Mutating a minibinder against a FAS1 domain

A surface that mixes greasy side chains with charged groups and exposed backbone sets a binder two tasks at once. It must cover the nonpolar atoms, and it must offer partners to any polar atoms it takes away from water. The surface here belongs to a FAS1 domain-containing protein from Halieaceae, and the binder is a helical minibinder of 69 residues. All structures and binding outcomes described here are computed, not measured.

Target sequence: MTLAASAAMAMSLSTGANADSFGDCASANKVTFDGTIVDAAIATPELSTLVDLVVAAGLADTLATTEGITVFAPTNDAFGALPAPLVDAVVADTDLLTAVLTYHVTEGAPDPRRAFNNIAQRKATLQGQSVYFGRADAKPRVNMAEVSCTAVKTDNGTVWIIDSVLLPAL

Starting binder: MTPKERMVELLFKLLASPVTSDEDFEYFSNLFEESQALAKEDPEETAEVAPFFEKQFKQREFMFNFKRQ

Modelled complex:
């Protein structure tokens, strides 16, 4: 991993999030990262909390080796927006933590910038419950989370950055 | 129990609720209404939780409406 790859991923995704229109946002090209999803997350300072939790849940191997998956990766700020009592409850219960983390993972390569136009507008997650694609203002959404204007393609899947944590029914 | 503690309790109930029936929608709508009342009554105490609660309610409202199509 290199500082250049980390900076390019952060700049591309952040800059796209500030686009003036949905069309400008959705036109951003995907960035390629040489490594796994986990390698890309480790190389991205804004995802350090996600990495810590993935390791704590014992999911790093799964996310690094499962082919053809997409991860919706909350930023550190997204985790910081969670009420402290909820964070405490989730971190203290590994099954609950696993459920939350696997709710951020889907099979395939759904593109939130296009998926809201599909007849289904939803995708089942590794946790089992579905996420729902939409559009708010100039940004694509997964559930109520705003999604980065583009993604990082990795050796085993795709990473989209989101501004809030996705929660299934627990 | 403080208003924040009550709102957190309501939040956990919301998060535990399925979104499959009209009864489910009524249930989590009632949880949201109570959370809004708490937020009005004590905005400073509930400030940490209230915006997040509303976001979770909006997600369930979206999911419920999607299924009704």
């Amino acid at each position: 991993m290199t500082l250049a790859a980390s900076a390019a991923m952060a700049m591309s995704l952040s800059t796209g999030a500030n686009a003036d229109s949905f069309g400008d946002c959705a036109s951003a090209n995907k960035v390629t990262f040489d490594g796994t999803i986990v390698d890309a997350a480790i190389a991205t300072p804004e995802l350090s909390t996600l990495v810590d939790l993935v390791v704590a849940a014992g999911l790093a191997d799964t996310l690094a080796t499962t082919e053809g998956i997409t991860v919706f990766a909350p930023t550190n700020d997204a985790f910081g927006a969670l009420p402290a009592p909820l964070v405490d409850a989730v971190v203290a219960d590994t099954d609950l933590l696993t459920a939350v983390l696997t709710y951020h993972v889907t099979e395939g390569a759904p593109d939130p910038r296009r998926a809201f136009n599909n007849i289904a507008q939803r995708k089942a997650t590794l946790q089992g419950q579905s996420v729902y694609f939409g559009r708010a203002d100039a940004k694509p959404r997964v559930n109520m989370a705003e999604v980065s204007c583009t993604a990082v393609k990795t050796d085993n899947g795709t990473v989209w950055i989101i501004d809030s944590v996705l929660l299934p029914a627990l | 129990m403080t208003p924040k503690e009550r709102m957190v309790e309501l939040l956990f109930k919301l998060l535990a609720s399925p979104v499959t029936s009209d009864e489910d929608f009524e249930y989590f709508s009632n949880l949201f209404e109570e959370s809004q009342a708490l937020a009005k009554e004590d905005p400073e105490e509930t400030a940490e939780v209230a915006p997040f609660f509303e976001k979770q309610f909006k997600q369930r409202e979206f999911m419920f409406n999607f299924k009704r199509q």

In the starting model, the binder's first helix lies against target Pro85, Leu86, Ala89 and Leu167, while its third helix runs from target Pro83 past Asn143 to Tyr132. Each candidate is made from the incumbent, the best design so far, and is compared with it. Mutations are always in the binder, and every residue numbered above 69 belongs to the target.

Is K58V favourable or unfavourable for binding? Neither; it looks neutral in the prediction. Lys58, in the third helix, rests against target Met144, and valine does the same. That contact apparently needs neither the charge nor the length of lysine. The starting design remains the incumbent.

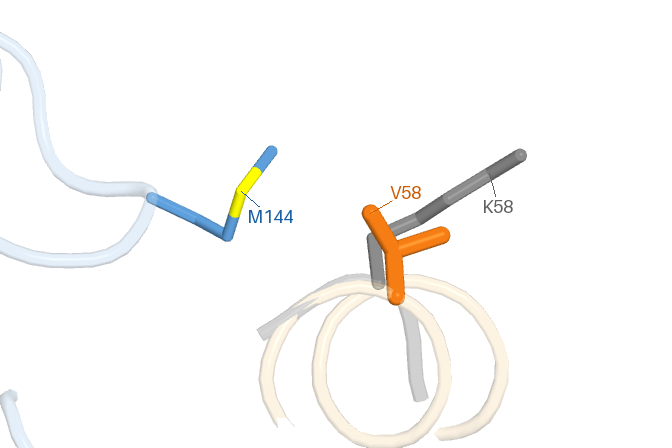
K58V beside target Met144, with the old side chain in gray, the new one in orange and target residues in blue. Only one of the repeated predictions is pictured each time, with dashes for its possible hydrogen bonds; the discussion ignores those that don't recur across predictions.

Does L11Y hurt binding? Yes, predicted binding suffers badly, and the mutation is dropped. Leu11, in the first helix, only grazes target Pro83, yet with tyrosine there the binder cannot be placed on the target with confidence. The larger, hydroxyl-bearing ring may not fit the space, though there is no reliable structure to confirm this.

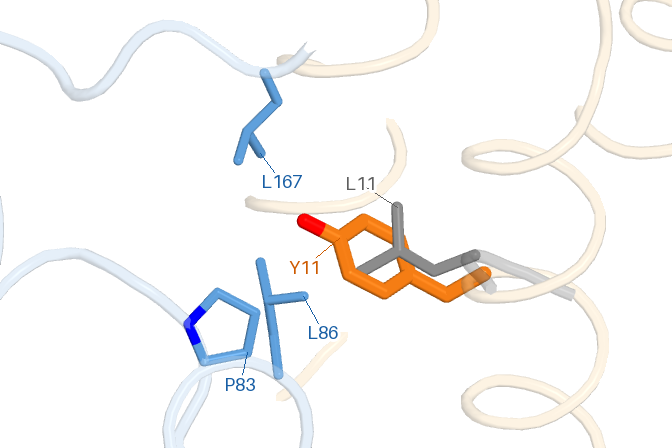
L11Y with target Pro83, Leu86 and Leu167.

Will Q59N let the binder engage the target more strongly? No, it is expected to bind about as strongly. Gln59, in the third helix, lies against target Asn143 and hydrogen-bonds both to it and to the backbone of Leu167. The shorter asparagine instead touches Met144 and bonds to its backbone, while binder Lys55 gains a hydrogen bond to target Ser164. The exchange seems even, and the incumbent stays.

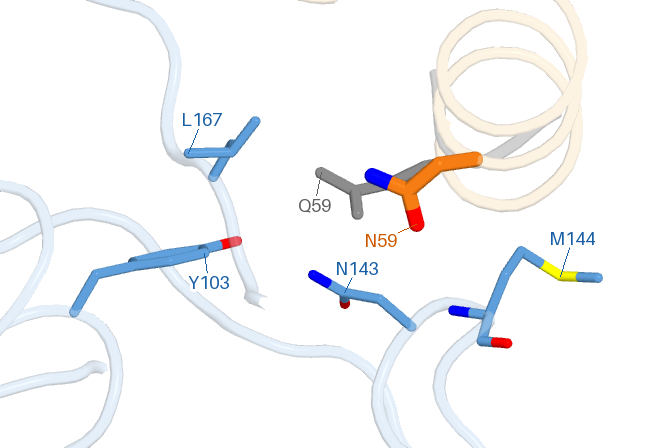
Q59N among target Tyr103, Asn143, Met144 and Leu167.

In which direction does K55R move binding? The prediction shows no real change. Lys55, in the third helix, only brushes target Met144, Asp163 and Ser164. Arginine keeps the positive charge but finds no lasting partner, so little is lost or gained, and lysine is retained.

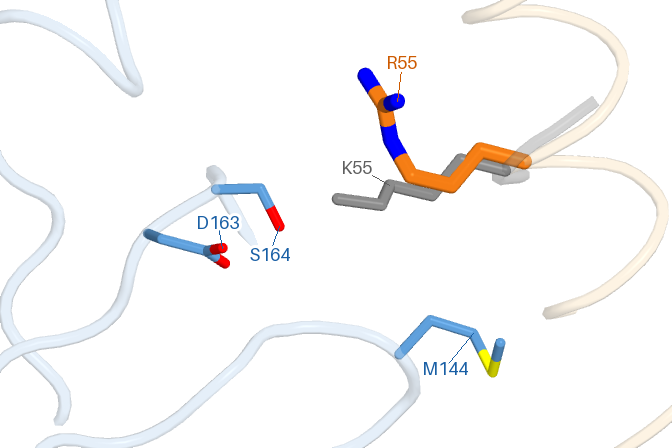
K55R near target Met144, Asp163 and Ser164.

Is it true that V49W would leave binding unaffected? Yes, modelled binding is essentially the same. Val49, in the third helix, touches target Pro83, and tryptophan reaches Pro85 as well. Binder Leu11 gains contact with Pro83, and binder Phe62 with Phe133 and Met144. However, binder Glu48 loses its contact with Pro83 and its hydrogen bond to the Ala84 backbone. The gains and losses may cancel, and the mutation is not kept.

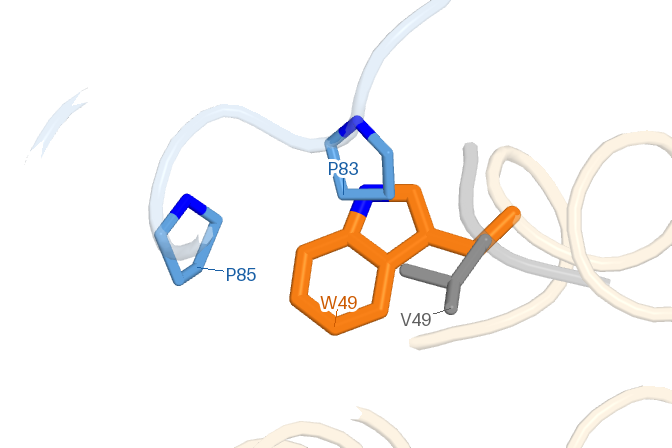
V49W beside target Pro83 and Pro85.

Is the K67D variant a weaker or stronger partner for the target? Stronger, according to the prediction. Lys67, near the end of the third helix, hardly reaches target Tyr132, whereas aspartate forms a salt bridge with target Arg122. Replacing a like charge with an opposite one near that arginine probably explains the gain, which comes despite looser contact between binder Glu48 and target Pro83 in this model. This candidate becomes the incumbent.

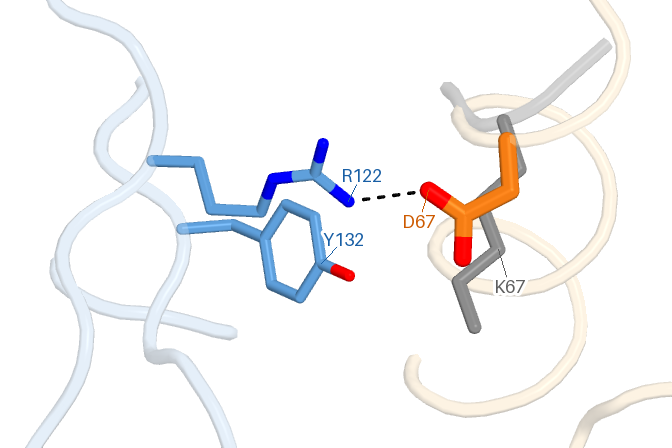
K67D with target Arg122 and Tyr132.

Is Q59V favourable or unfavourable for binding? It is predicted to be favourable. Valine gives up the glutamine's hydrogen bonds to target Asn143 and the Leu167 backbone and nestles against Asn143 and Met144, while binder Met63 also comes to touch Asn143. A buried amide must repay the cost of shedding water, so a compact nonpolar group may be a better bargain here than either glutamine or asparagine. Q59V joins K67D in the incumbent.

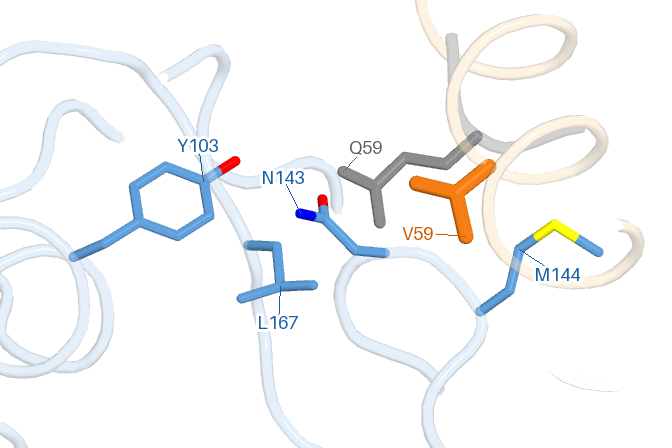
Q59V among target Tyr103, Asn143, Met144 and Leu167.

Does F12L/D67N hurt binding? Yes, computed binding falls sharply. Phe12, in the first helix, covers target Leu86 and Ala89, while leucine only skims Leu86. At position 67, neutral asparagine replaces the salt bridge to target Arg122 with hydrogen bonds to Arg122 and Tyr132. The lost packing, the lost charge or both could be responsible, and neither mutation is kept.

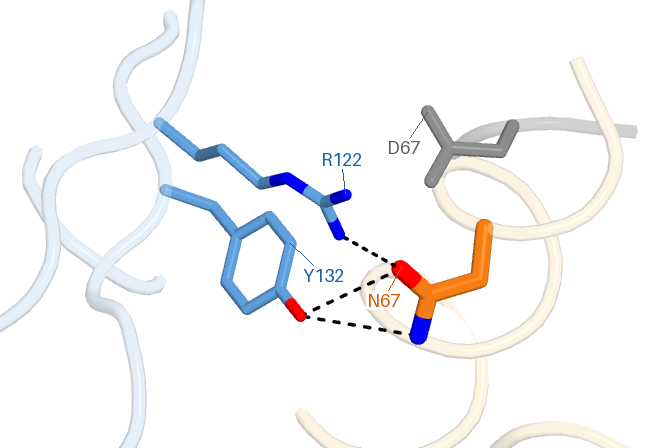
D67N with target Arg122 and Tyr132.

Will M63S let the binder engage the target more strongly? No, it is predicted to bind far less strongly. Met63, in the third helix, spans target Tyr132 and Asn143, but serine reaches only Tyr132. Binder Phe62 also loses contact with target Met144, although binder Gln56 gains one with Leu167. A small polar side chain probably leaves uncovered the surface that methionine buries, and the incumbent keeps Met63.

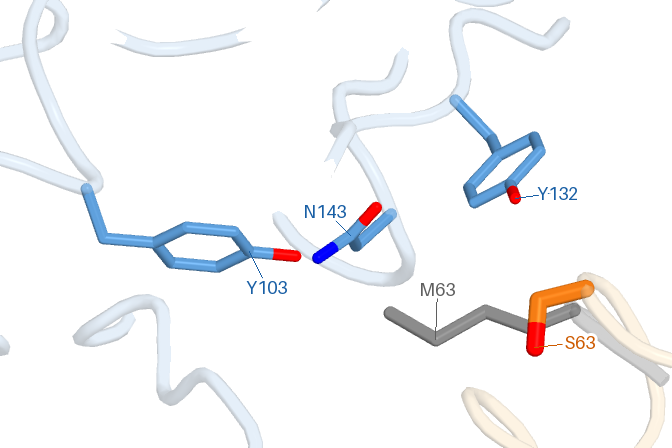
M63S with target Tyr103, Tyr132 and Asn143.

In which direction does E48V move binding? Downward: modelled binding deteriorates. In the incumbent, Glu48 of the third helix lies against target Pro83 and hydrogen-bonds to the Ala84 backbone. Valine holds no stable contact, and binder Met63 loses touch with target Asn143. The valine side chain is short and cannot accept a hydrogen bond, which plausibly accounts for the decline. Glu48 stays.

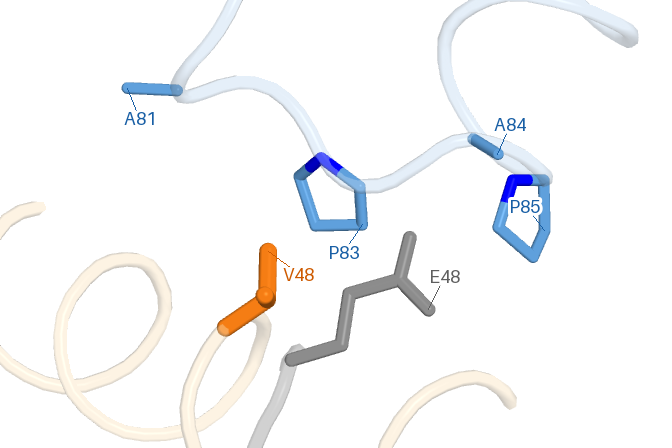
E48V near target Ala81, Pro83, Ala84 and Pro85.

Is it true that S17T would leave binding unaffected? Yes, the prediction is essentially unchanged. Ser17 sits in the loop after the first helix, at the fringe of target Ala169. Threonine adds a methyl group but makes the same glancing contact, and the incumbent stands.

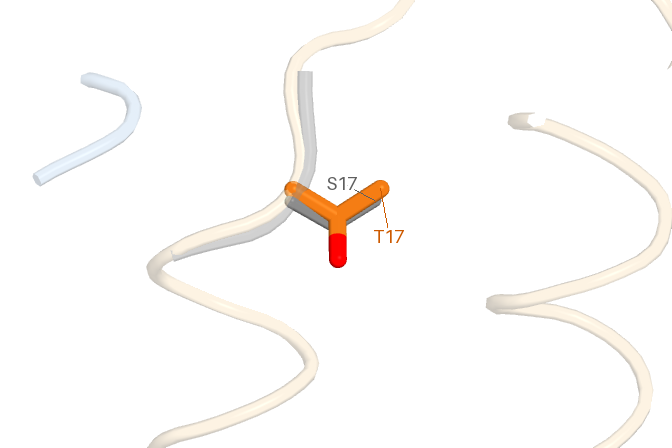
S17T, with no target residue near enough to be drawn.

Is the F12T/M63A variant a weaker or stronger partner? Much weaker, it appears from the model. Threonine loses the hold of Phe12 on target Leu86 and Ala89, and alanine at 63 keeps Tyr132 but loses Asn143. Binder Phe66 also parts from target Gln121. New contacts from binder Pro18 to Ala169 and binder Gln56 to Leu167 evidently do not compensate. Two large nonpolar side chains shrink together, so the loss cannot be divided between them, and both mutations are discarded.

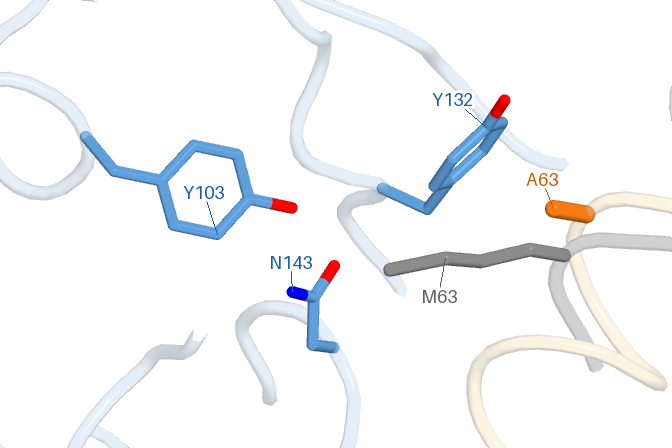
M63A with target Tyr103, Tyr132 and Asn143.

Is S17T/F28I favourable or unfavourable for binding? Favourable, the prediction says. Thr17 still only grazes target Ala169, and position 28, in the second helix, has no lasting target contact as either phenylalanine or isoleucine. Elsewhere, binder Pro18 settles against Ala169 and binder Arg60 hydrogen-bonds to the backbone of target Leu167. Since S17T alone looks neutral, F28I seems to be needed, by itself or together with Thr17. Its own contacts do not explain the gain, though it might shift how the binder's helices fit together. Both mutations pass into the incumbent.

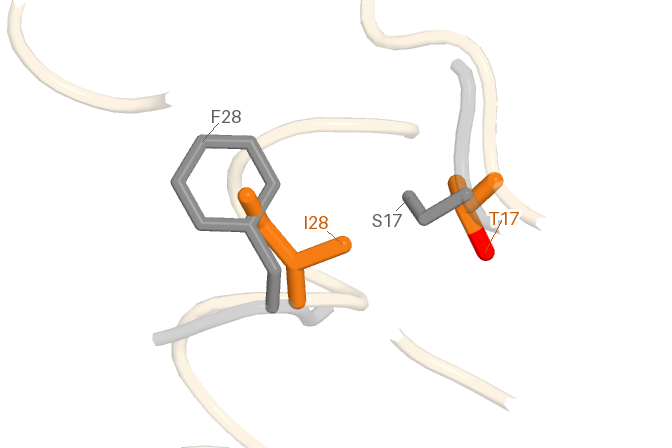
S17T/F28I, with no target residue near enough to be drawn.

Does P18F/F66N hurt binding? Yes, it lowers predicted binding. In the loop, phenylalanine keeps the proline's contact with target Ala169 and adds Gln129. In the third helix, Phe66 lies against target Gln121 and Tyr132, whereas asparagine touches only Ala120. Losing the ring at 66 is a plausible cause, but removing a proline may also loosen the loop, and the two effects are not separated. The incumbent is unchanged.

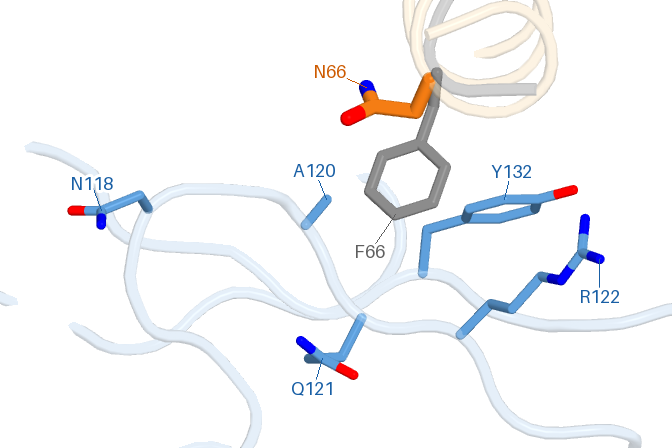
F66N near target Asn118, Ala120, Gln121, Arg122 and Tyr132.

Will V59W let the binder engage the target more strongly? No, it is expected to bind less strongly. Tryptophan keeps the valine's contacts with target Asn143 and Met144 and adds Tyr132. Its neighbours on the binder fare worse: Arg60 loses its hydrogen bond to the Leu167 backbone, Phe62 leaves Tyr132 and Met63 leaves Asn143. The bulky ring seems to crowd them out, and valine is retained.

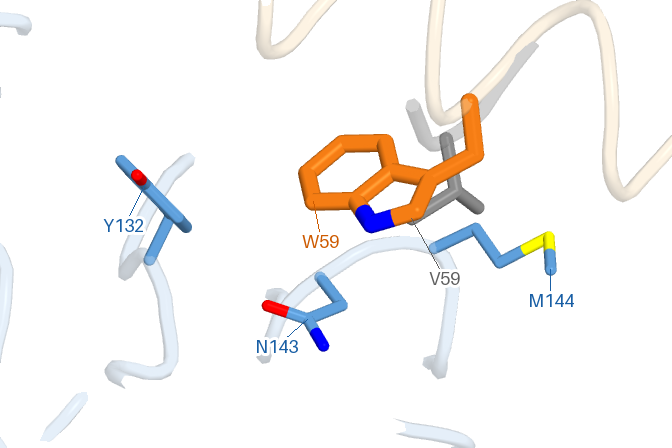
V59W among target Tyr132, Asn143 and Met144.

In which direction does E48M/D67W move binding? Steeply downward, in the prediction. Glu48 touches target Pro83 and bonds to the Ala84 backbone, while Asp67 pairs with target Arg122 and both touches and hydrogen-bonds to Tyr132. Neither replacement keeps a stable contact. Nonpolar bulk appears to be a poor substitute for these carboxylates, although the share of each mutation is unknown. Neither is carried forward.

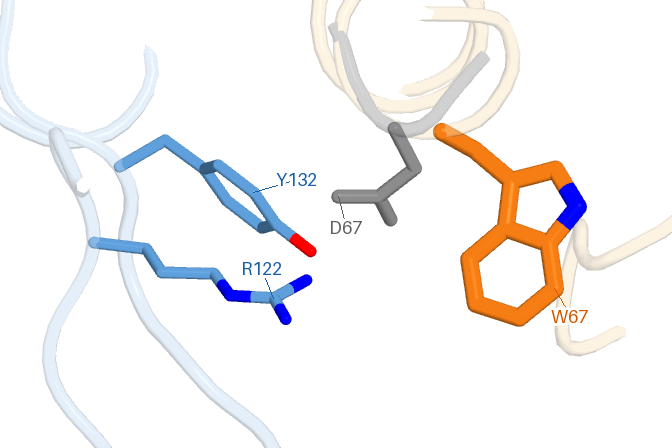
D67W with target Arg122 and Tyr132.

The best design overall carries S17T/F28I/Q59V/K67D. It is predicted to bind far better than the starting design, and its interface is modelled with confidence.

Final binder: MTPKERMVELLFKLLATPVTSDEDFEYISNLFEESQALAKEDPEETAEVAPFFEKQFKVREFMFNFDRQ

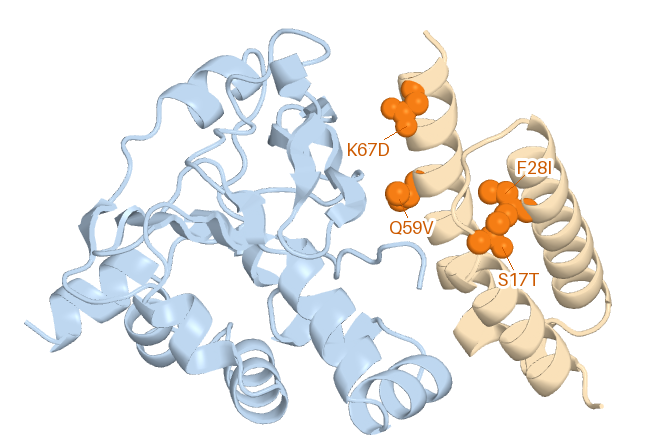
The whole final complex, with the target in pale blue, the binder in pale orange and the side chains changed by S17T/F28I/Q59V/K67D as orange spheres.

For this target, the predictions favour a largely nonpolar binding face with an acidic residue toward each end of the third helix. Asp67 supplies a negative charge for target Arg122, and Glu48 supplies a hydrogen-bond acceptor for the Ala84 backbone. Binder Val8, Phe12, Leu15 and Phe52 cover the greasy patch around target Pro83, Pro85 and Leu86, though of these only Phe12 is varied, and never alone. Binder Phe62, Met63 and Phe66 gather around target Tyr132, with the clearest case for a long nonpolar side chain at 63. Position 59 does best with compact valine against target Asn143 and Met144. Hydrogen bonds from binder Leu15 and Arg60 to the target backbone, and from Lys55 to target Ser164, round out the interface, and the pairing of Thr17 with Ile28 seems to help indirectly.

The predictions disfavour tyrosine at 11, tryptophan at 59, serine at 63 and valine at 48, along with the paired mutations that shrink Phe12 or Phe66 or remove the charge at 67. They are indifferent to the substitutions tried at 49, 55 and 58. A larger side chain that touches more of the target brings no predicted gain here when its neighbours lose their own contacts.